Student: The target is a bacterial DUF5666 domain-containing protein: MAYRIFDVKVAKVEASRLVIKRKRVKENKVKYLKTAFVVNNQTLITDKDNHTVTLLDIKVGSRVTIDFIKTQDRKLLAKGINALRSVYK

The starting minibinder is: DDEEIEEIANIIKMLEEEPRIAREANRLARLAIRFAREGGSERERRRLLRDLDRLERETKRDLRRQGYSDDVINLAESLVVQLEDIVNRN

Predicted structure:
Amino acid sequence: MAYRIFDVKVAKVEASRLVIKRKRVKENKVKYLKTAFVVNNQTLITDKDNHTVTLLDIKVGSRVTIDFIKTQDRKLLAKGINALRSVYK
Amino acid sequence: DDEEIEEIANIIKMLEEEPRIAREANRLARLAIRFAREGGSERERRRLLRDLDRLERETKRDLRRQGYSDDVINLAESLVVQLEDIVNRN
């Protein structure tokens, strides 16, 4: 039911959404694949030291691991977001 | 590498409600991982890349038809990106 993606780069932080991006290079063209996760008051957000933080504490360009589910309306809901080191893994 | 393989498995598991997509994704994932570990010919590499291109197109078409958002579709496409990277890793 729950799924996890690892060490993904944060593209945008919104009031109730976190957008990640993944770079794709094909035929010498660069494309960014963006995926938004819904964040609500049940989402557990932690820093690298496992302290609870808020969504606004997550920096664009940083790396996170996300636990998520698919909702019945076919969106992605974050159950957990763990902020990693922004410099390297 | 272990996180990469686990993420691939997680995305395929997310797609299990679409069994035709999940079966093909799993087949190509196994072949891509074996190709990276054991090597193979350039003809085999090109075949894998063609099959991955087809998987991408069919996945996008099928998920759109079923009403999935671009966020889900892009996550599914990232699976193909990961497998392409594995196949091209020598």

Tutor: All structures and outcomes here are computed predictions, plausible but unconfirmed by measurement.

Student: The first step is E7N+Q66N+S78E. Binder E7 touches target I5 and F6 and pairs with R22, which binder S78 also contacts. Binder Q66's backbone bonds to target R74. What happens?

Tutor: The step is expected to enhance affinity and becomes the parent sequence. N7 keeps a hydrogen bond to target F6's backbone, E78 takes over the salt bridge, and N66 only grazes target R74. Binder S69 gains backbone bonds to that arginine, which may help, but no edit is isolated.

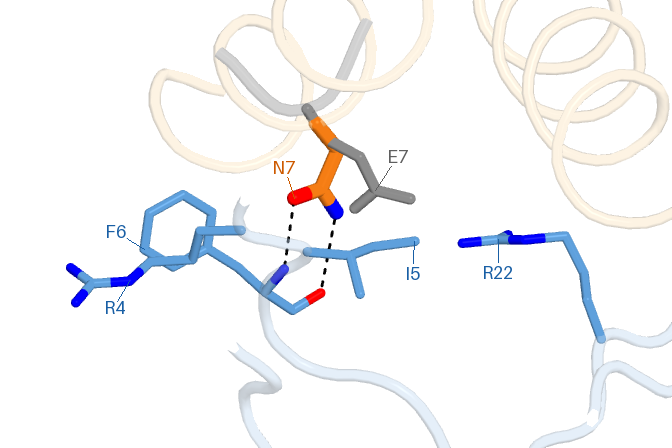
E7N, with the old side chain gray, the new one orange, and target R4, I5, F6 and R22 blue. Each close-up shows one of several predicted models, with close polar atoms joined by dashes; some don't hold up in repeat predictions, and the text doesn't count them.

Student: And N74E? Binder N74 rests against target L33 and hydrogen-bonds to K34's backbone.

Tutor: It brings a large predicted loss. Glutamate touches both residues but loses the bond, probably because it lacks asparagine's hydrogen-bond donor.

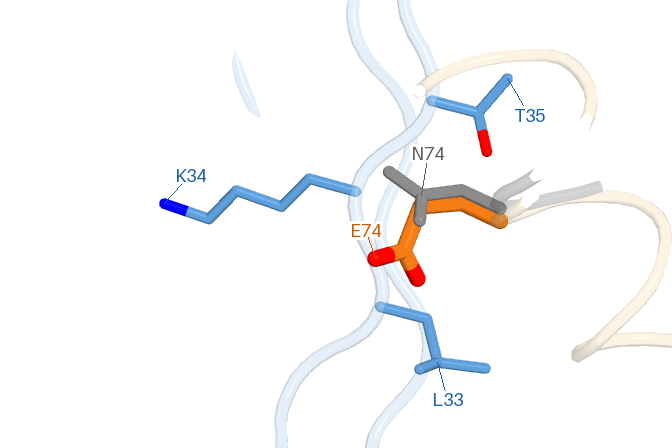
N74E beside target L33, K34 and T35.

Student: What about M14I+E17D+N66Y? Binder M14 contacts target Y3, F68 and K70, E17 pairs with target K70 and R74, and N66 grazes the latter.

Tutor: This scores far below the parent sequence. I14 stops packing against target K70, D17 loses target R74, and Y66 bonds to that arginine through its backbone. Shorter reach at 14 and 17 may be responsible.

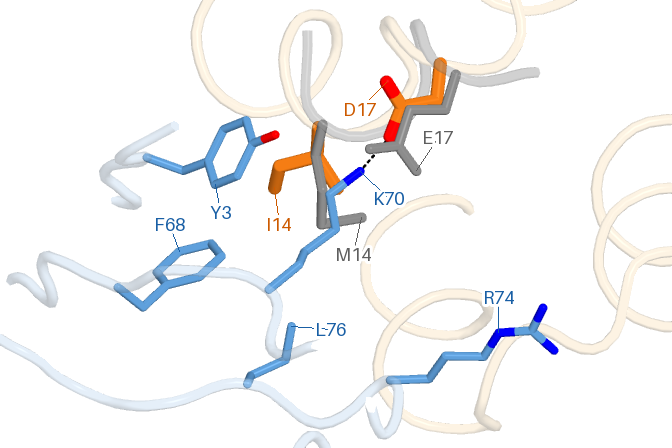
M14I+E17D near target Y3, F68, K70 and R74.

Student: Next is E6Q+N7E+E78S. Binder E6 and N7 lie against target F6, and E78 pairs with target R22.

Tutor: It is predicted to diminish binding. Q6 and E7 still touch target F6, while E7 regains its salt bridge and S78 its hydrogen bond to target R22. This largely undoes the first step, including a backbone bond from binder S69, which may matter.

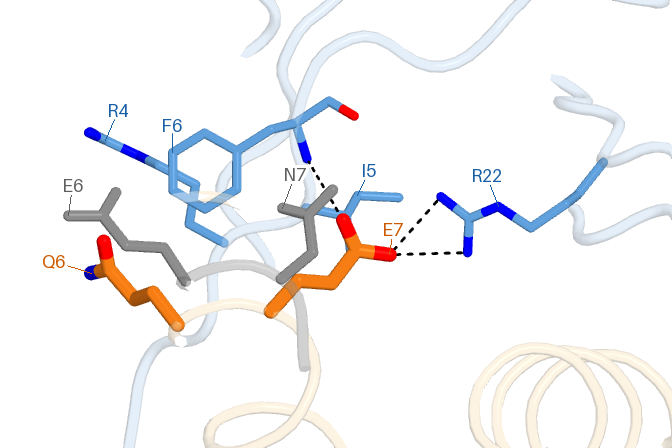
E6Q+N7E near target I5, F6 and R22.

Student: How does S69A+N74D fare? Binder S69 and N74 bond to the target backbone at R74 and K34, respectively.

Tutor: It is computed to be highly unfavorable, with no reliable placement of the binder. Both edits remove side-chain donors, so lost bonds to the target backbone are a plausible cause.

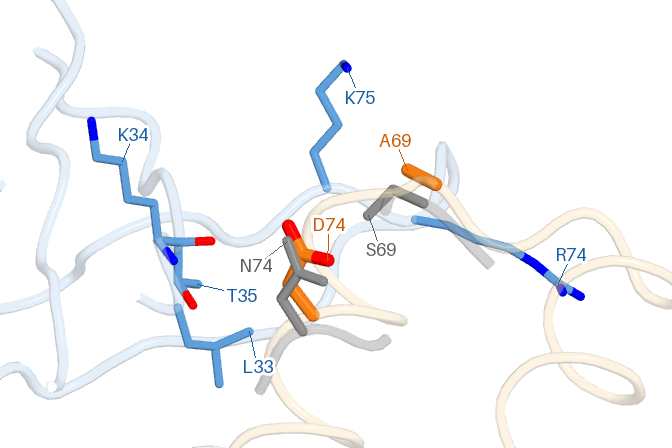
S69A+N74D with target K34, T35, R74 and K75.

Student: What of K13A? Binder K13 touches target M1 and Y3.

Tutor: That is a predicted gain, and it carries forward. Alanine keeps only the Y3 contact. Removing a positive charge facing a target rich in lysine and arginine may help.

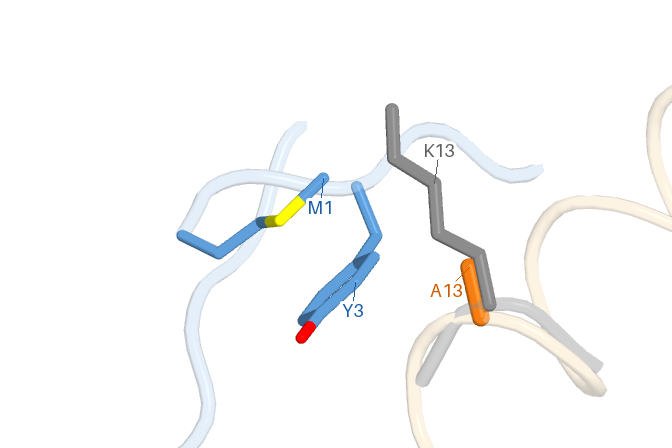
K13A beside target M1 and Y3.

Student: Then E18D+E78S? Binder E18 has no lasting target contact, and E78 pairs with target R22.

Tutor: The pair is predicted to boost binding and joins the parent sequence. D18 makes no lasting contact either, and S78 touches target R22 without a salt bridge. Binder I11 now meets target Y3 and F68, suggesting that helix 1 settles differently.

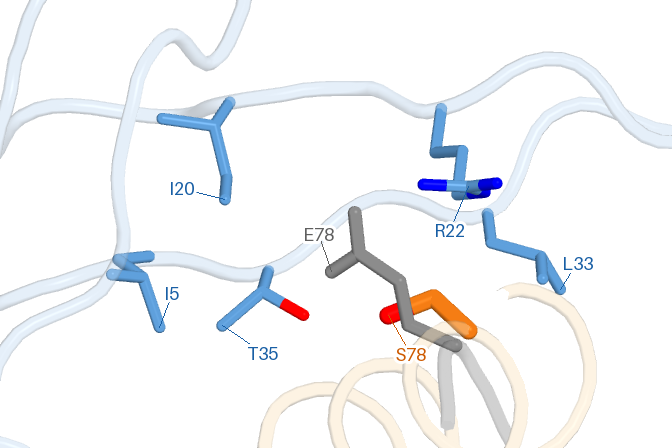
E78S near target R22, L33 and T35.

Student: What does E58H+S78Q+Q82L do? Binder E58 has no regular partner, S78 touches target R22, and Q82 skims it.

Tutor: It is expected to reduce affinity. Q78 and L82 both contact target R22, and Q78 also reaches target L33, but binder I11 loses its new contacts. That shift may offset the added packing.

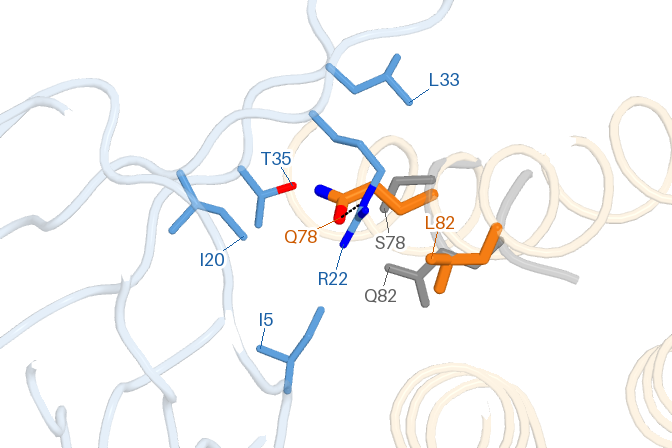
S78Q+Q82L near target I20, R22 and L33.

Student: And N74S+E77V+Q82I? Binder N74 bonds to target K34's backbone, E77 touches target L33 and pairs with R24 and K31, and Q82 skims target R22.

Tutor: This scores above the parent sequence and replaces it. S74 keeps the backbone bond and adds a hydrogen bond to target T35, while V77 lies on target L33 and I82 on R22. Binder E4 also pairs with that arginine. A small donor and nonpolar packing seem to outweigh the lost salt bridges, though the credit is shared.

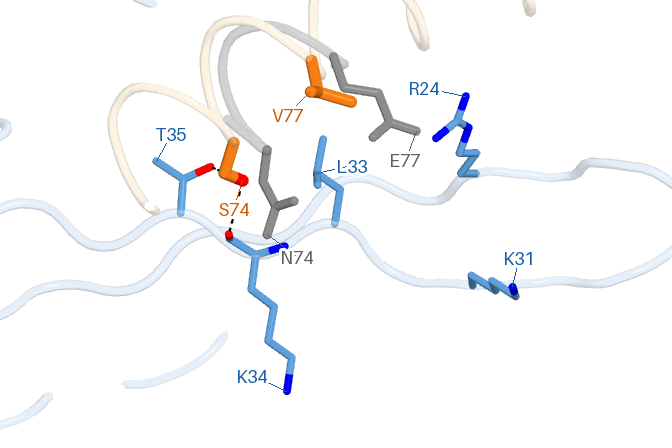
N74S+E77V near target R24, L33, K34 and T35.

Student: How about E6W+E56W+I82N? Binder E6 touches target F6, E56 pairs with target R24, and I82 leans on target R22.

Tutor: The predicted loss is large. W6 finds no stable partner, W56 trades its salt bridge for packing, and N82 trades packing for a hydrogen bond. Any of these could contribute.

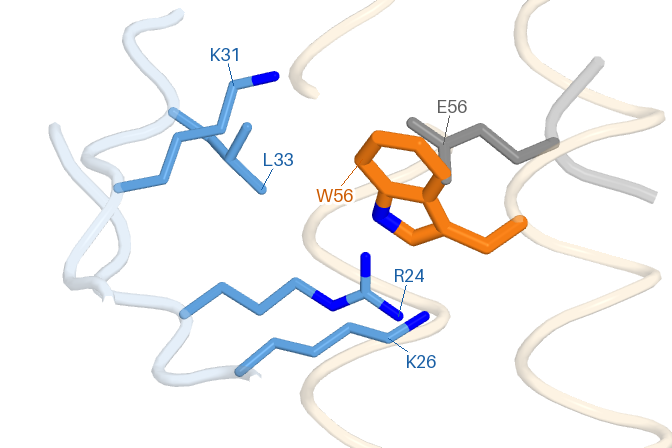
E56W near target R24, K26, K31 and L33.

Student: What about V72I? Binder V72 sits against target K75 and L76.

Tutor: Predicted binding is essentially unchanged, so valine stays. Isoleucine also reaches target K70 and R74, but valine apparently supplies enough packing.

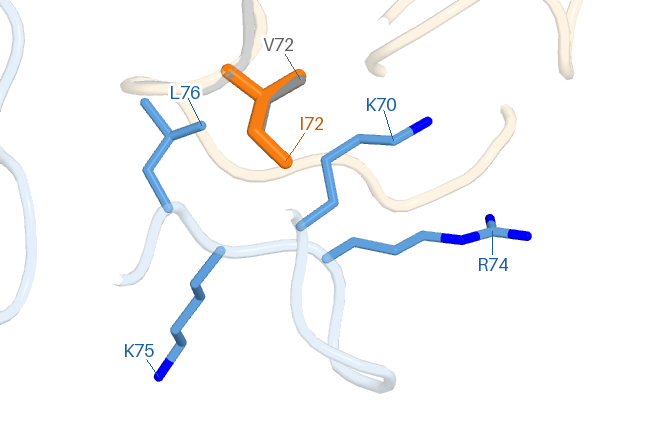
V72I among target K70, R74, K75 and L76.

Student: Next comes N7E+E56V. Binder N7 touches target I5 and F6 and bonds to F6's backbone, while E56 pairs with target R24.

Tutor: It is expected to reduce affinity sharply. E7 pairs with target R22 but loses F6, and V56 hardly reaches target R24. Both steps containing N7E fare poorly, hinting that the neutral amide suits this strand, although neither isolates it.

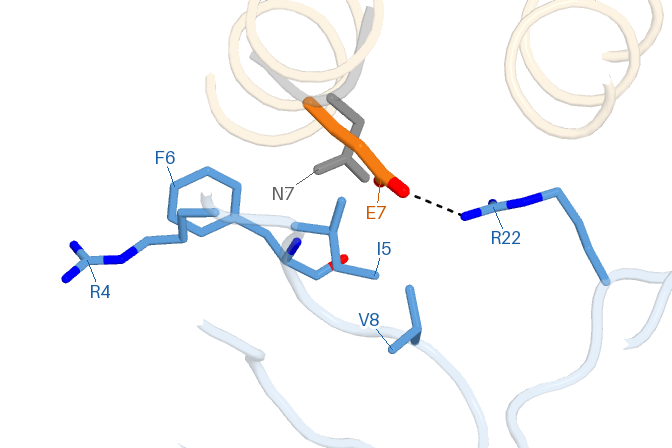
N7E beside target I5, F6 and R22.

Student: And N66S+L75E? Binder N66's backbone bonds to target R74, and L75 nestles among target T35, F68 and L76.

Tutor: This is computed to be strongly unfavorable, and no dependable bound arrangement emerges. Burying a charge in that largely hydrophobic patch is the likelier cause.

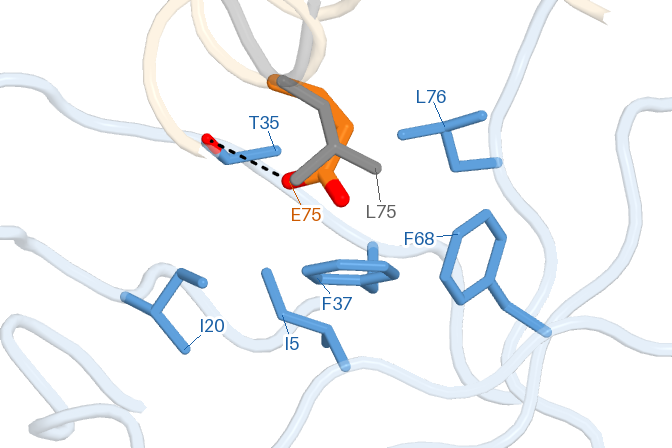
L75E among target T35, F37, F68 and L76.

Student: What does S78T do? Binder S78 now only brushes target R22 and L33.

Tutor: It scores level with the parent sequence and is not kept. Threonine brushes those residues and target T35, probably too lightly for its extra methyl to matter.

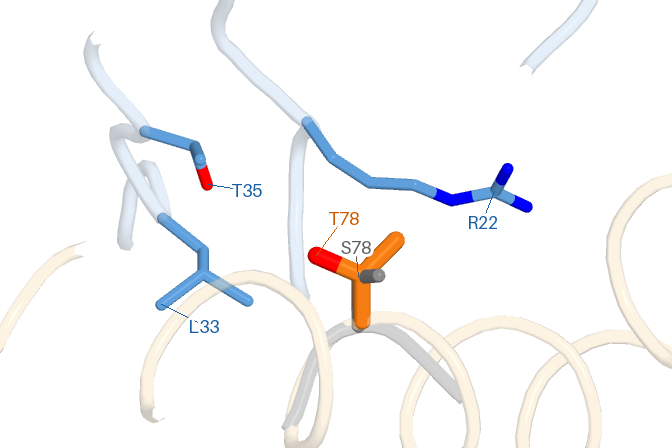
S78T near target R22, L33 and T35.

Student: Then E3K+V72W? Binder E3 touches target F6 near the like-charged D7, and V72 contacts target K75 and L76.

Tutor: The computed effect is neutral, so neither carries forward. K3 keeps the F6 contact without the repulsion, and W72 touches target Y3, K70 and L76. Binder M14 loses its hold on target K70, so the changes may cancel.

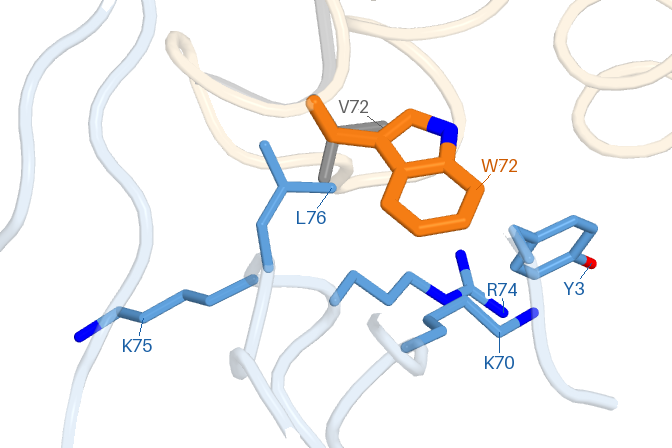
V72W near target Y3, K70 and L76.

Student: How does E17Y+S69Q+L75F fare? Binder E17 pairs with target K70, S69 bonds to target R74's backbone, and L75 contacts target T35, F68 and L76.

Tutor: It is predicted to diminish binding greatly. F75 additionally reaches target I5 and F37, but Y17 loses the salt bridge and Q69 the backbone bonds. Those polar losses, or crowding by the ring, may explain it.

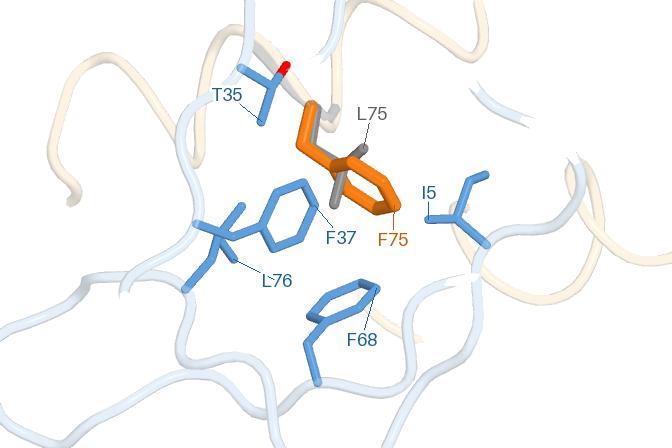
L75F among target I5, T35, F37, F68 and L76.

Student: What about E56Q alone? Binder E56 forms a salt bridge with target R24.

Tutor: Expected affinity holds steady, and glutamate stays. Glutamine hydrogen-bonds to the same arginine, suggesting that a polar partner suffices without the charge.

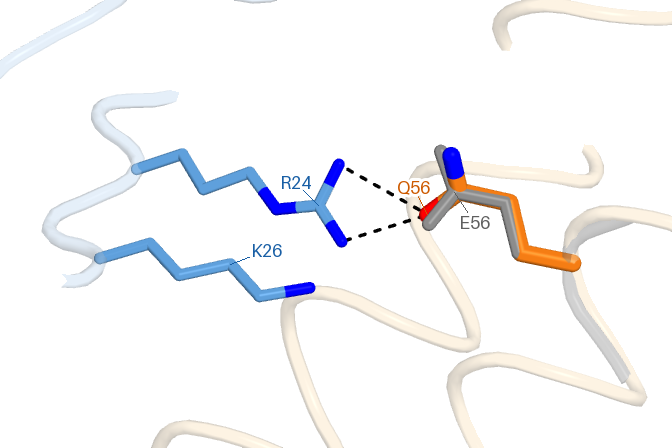
E56Q beside target R24 and K26.

Student: And Y68E+V81S? Binder Y68 rests on target R74, and V81 on target R22 and R24.

Tutor: The pair scores below the parent sequence. E68 forms salt bridges with target K70 and R74, and S81 hydrogen-bonds to target R22. Such bonds compete with water and may not repay the lost nonpolar surface.

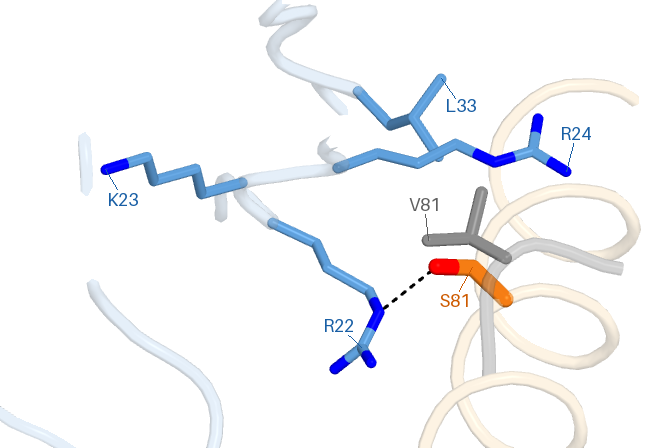
V81S near target R22, K23, R24 and L33.

Student: What of S74N+V81D+I82F? Binder S74 bonds to target K34 and T35, V81 touches target R22 and R24, and I82 lies along target R22.

Tutor: A large loss is predicted. N74 loses target T35, D81 pairs with target R24 but leaves R22, and F82 scarcely reaches R22. Poorer packing on that arginine may contribute, along with the missing hydrogen bond.

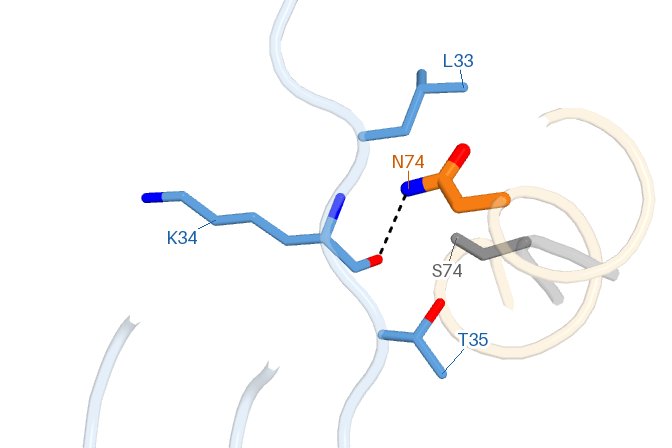
S74N beside target L33, K34 and T35.

Student: Which design comes out best overall?

Tutor: The one carrying E7N+K13A+E18D+Q66N+N74S+E77V+Q82I, which scores far above the start and has a confidently predicted interface: DDEEIENIANIIAMLEEDPRIAREANRLARLAIRFAREGGSERERRRLLRDLDRLERETKRDLRRNGYSDDVISLAVSLVVILEDIVNRN

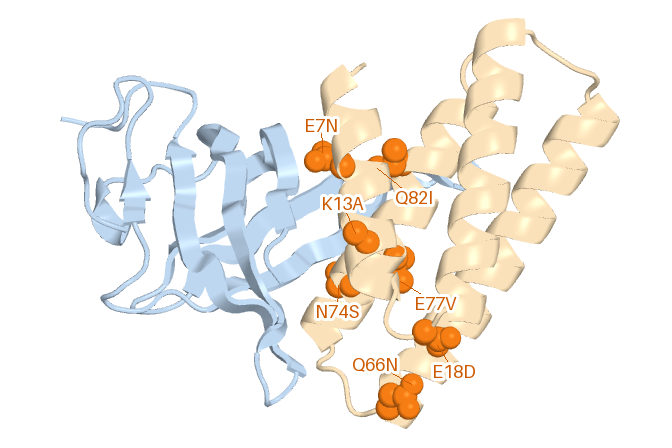
The final complex, with the target pale blue, the binder pale orange, and side chains that differ from the start as orange spheres.

Student: So what does this target want from a binder?

Tutor: The predictions favor small, neutral hydrogen-bonding side chains along the target backbone: binder N7 at target F6, S69 at target R74, and S74 at target K34. They favor nonpolar packing from binder M14 and L75 around target F68, V77 on target L33, and V81 and I82 along target R22, with alanine preferred to lysine at binder position 13. Binder E17 supplies an acid for target K70, while position 56 can offer target R24 either an acid or an amide. Binder positions 72 and 78 tolerate some variation.

Although this target face is rich in positive charge, the predictions argue against acids at binder positions 7, 68, 74, 75 and 81, and against bulky replacements that sacrifice polar contacts. Most of these preferences are inferred from combined edits; the clearest single warning is glutamate at 74.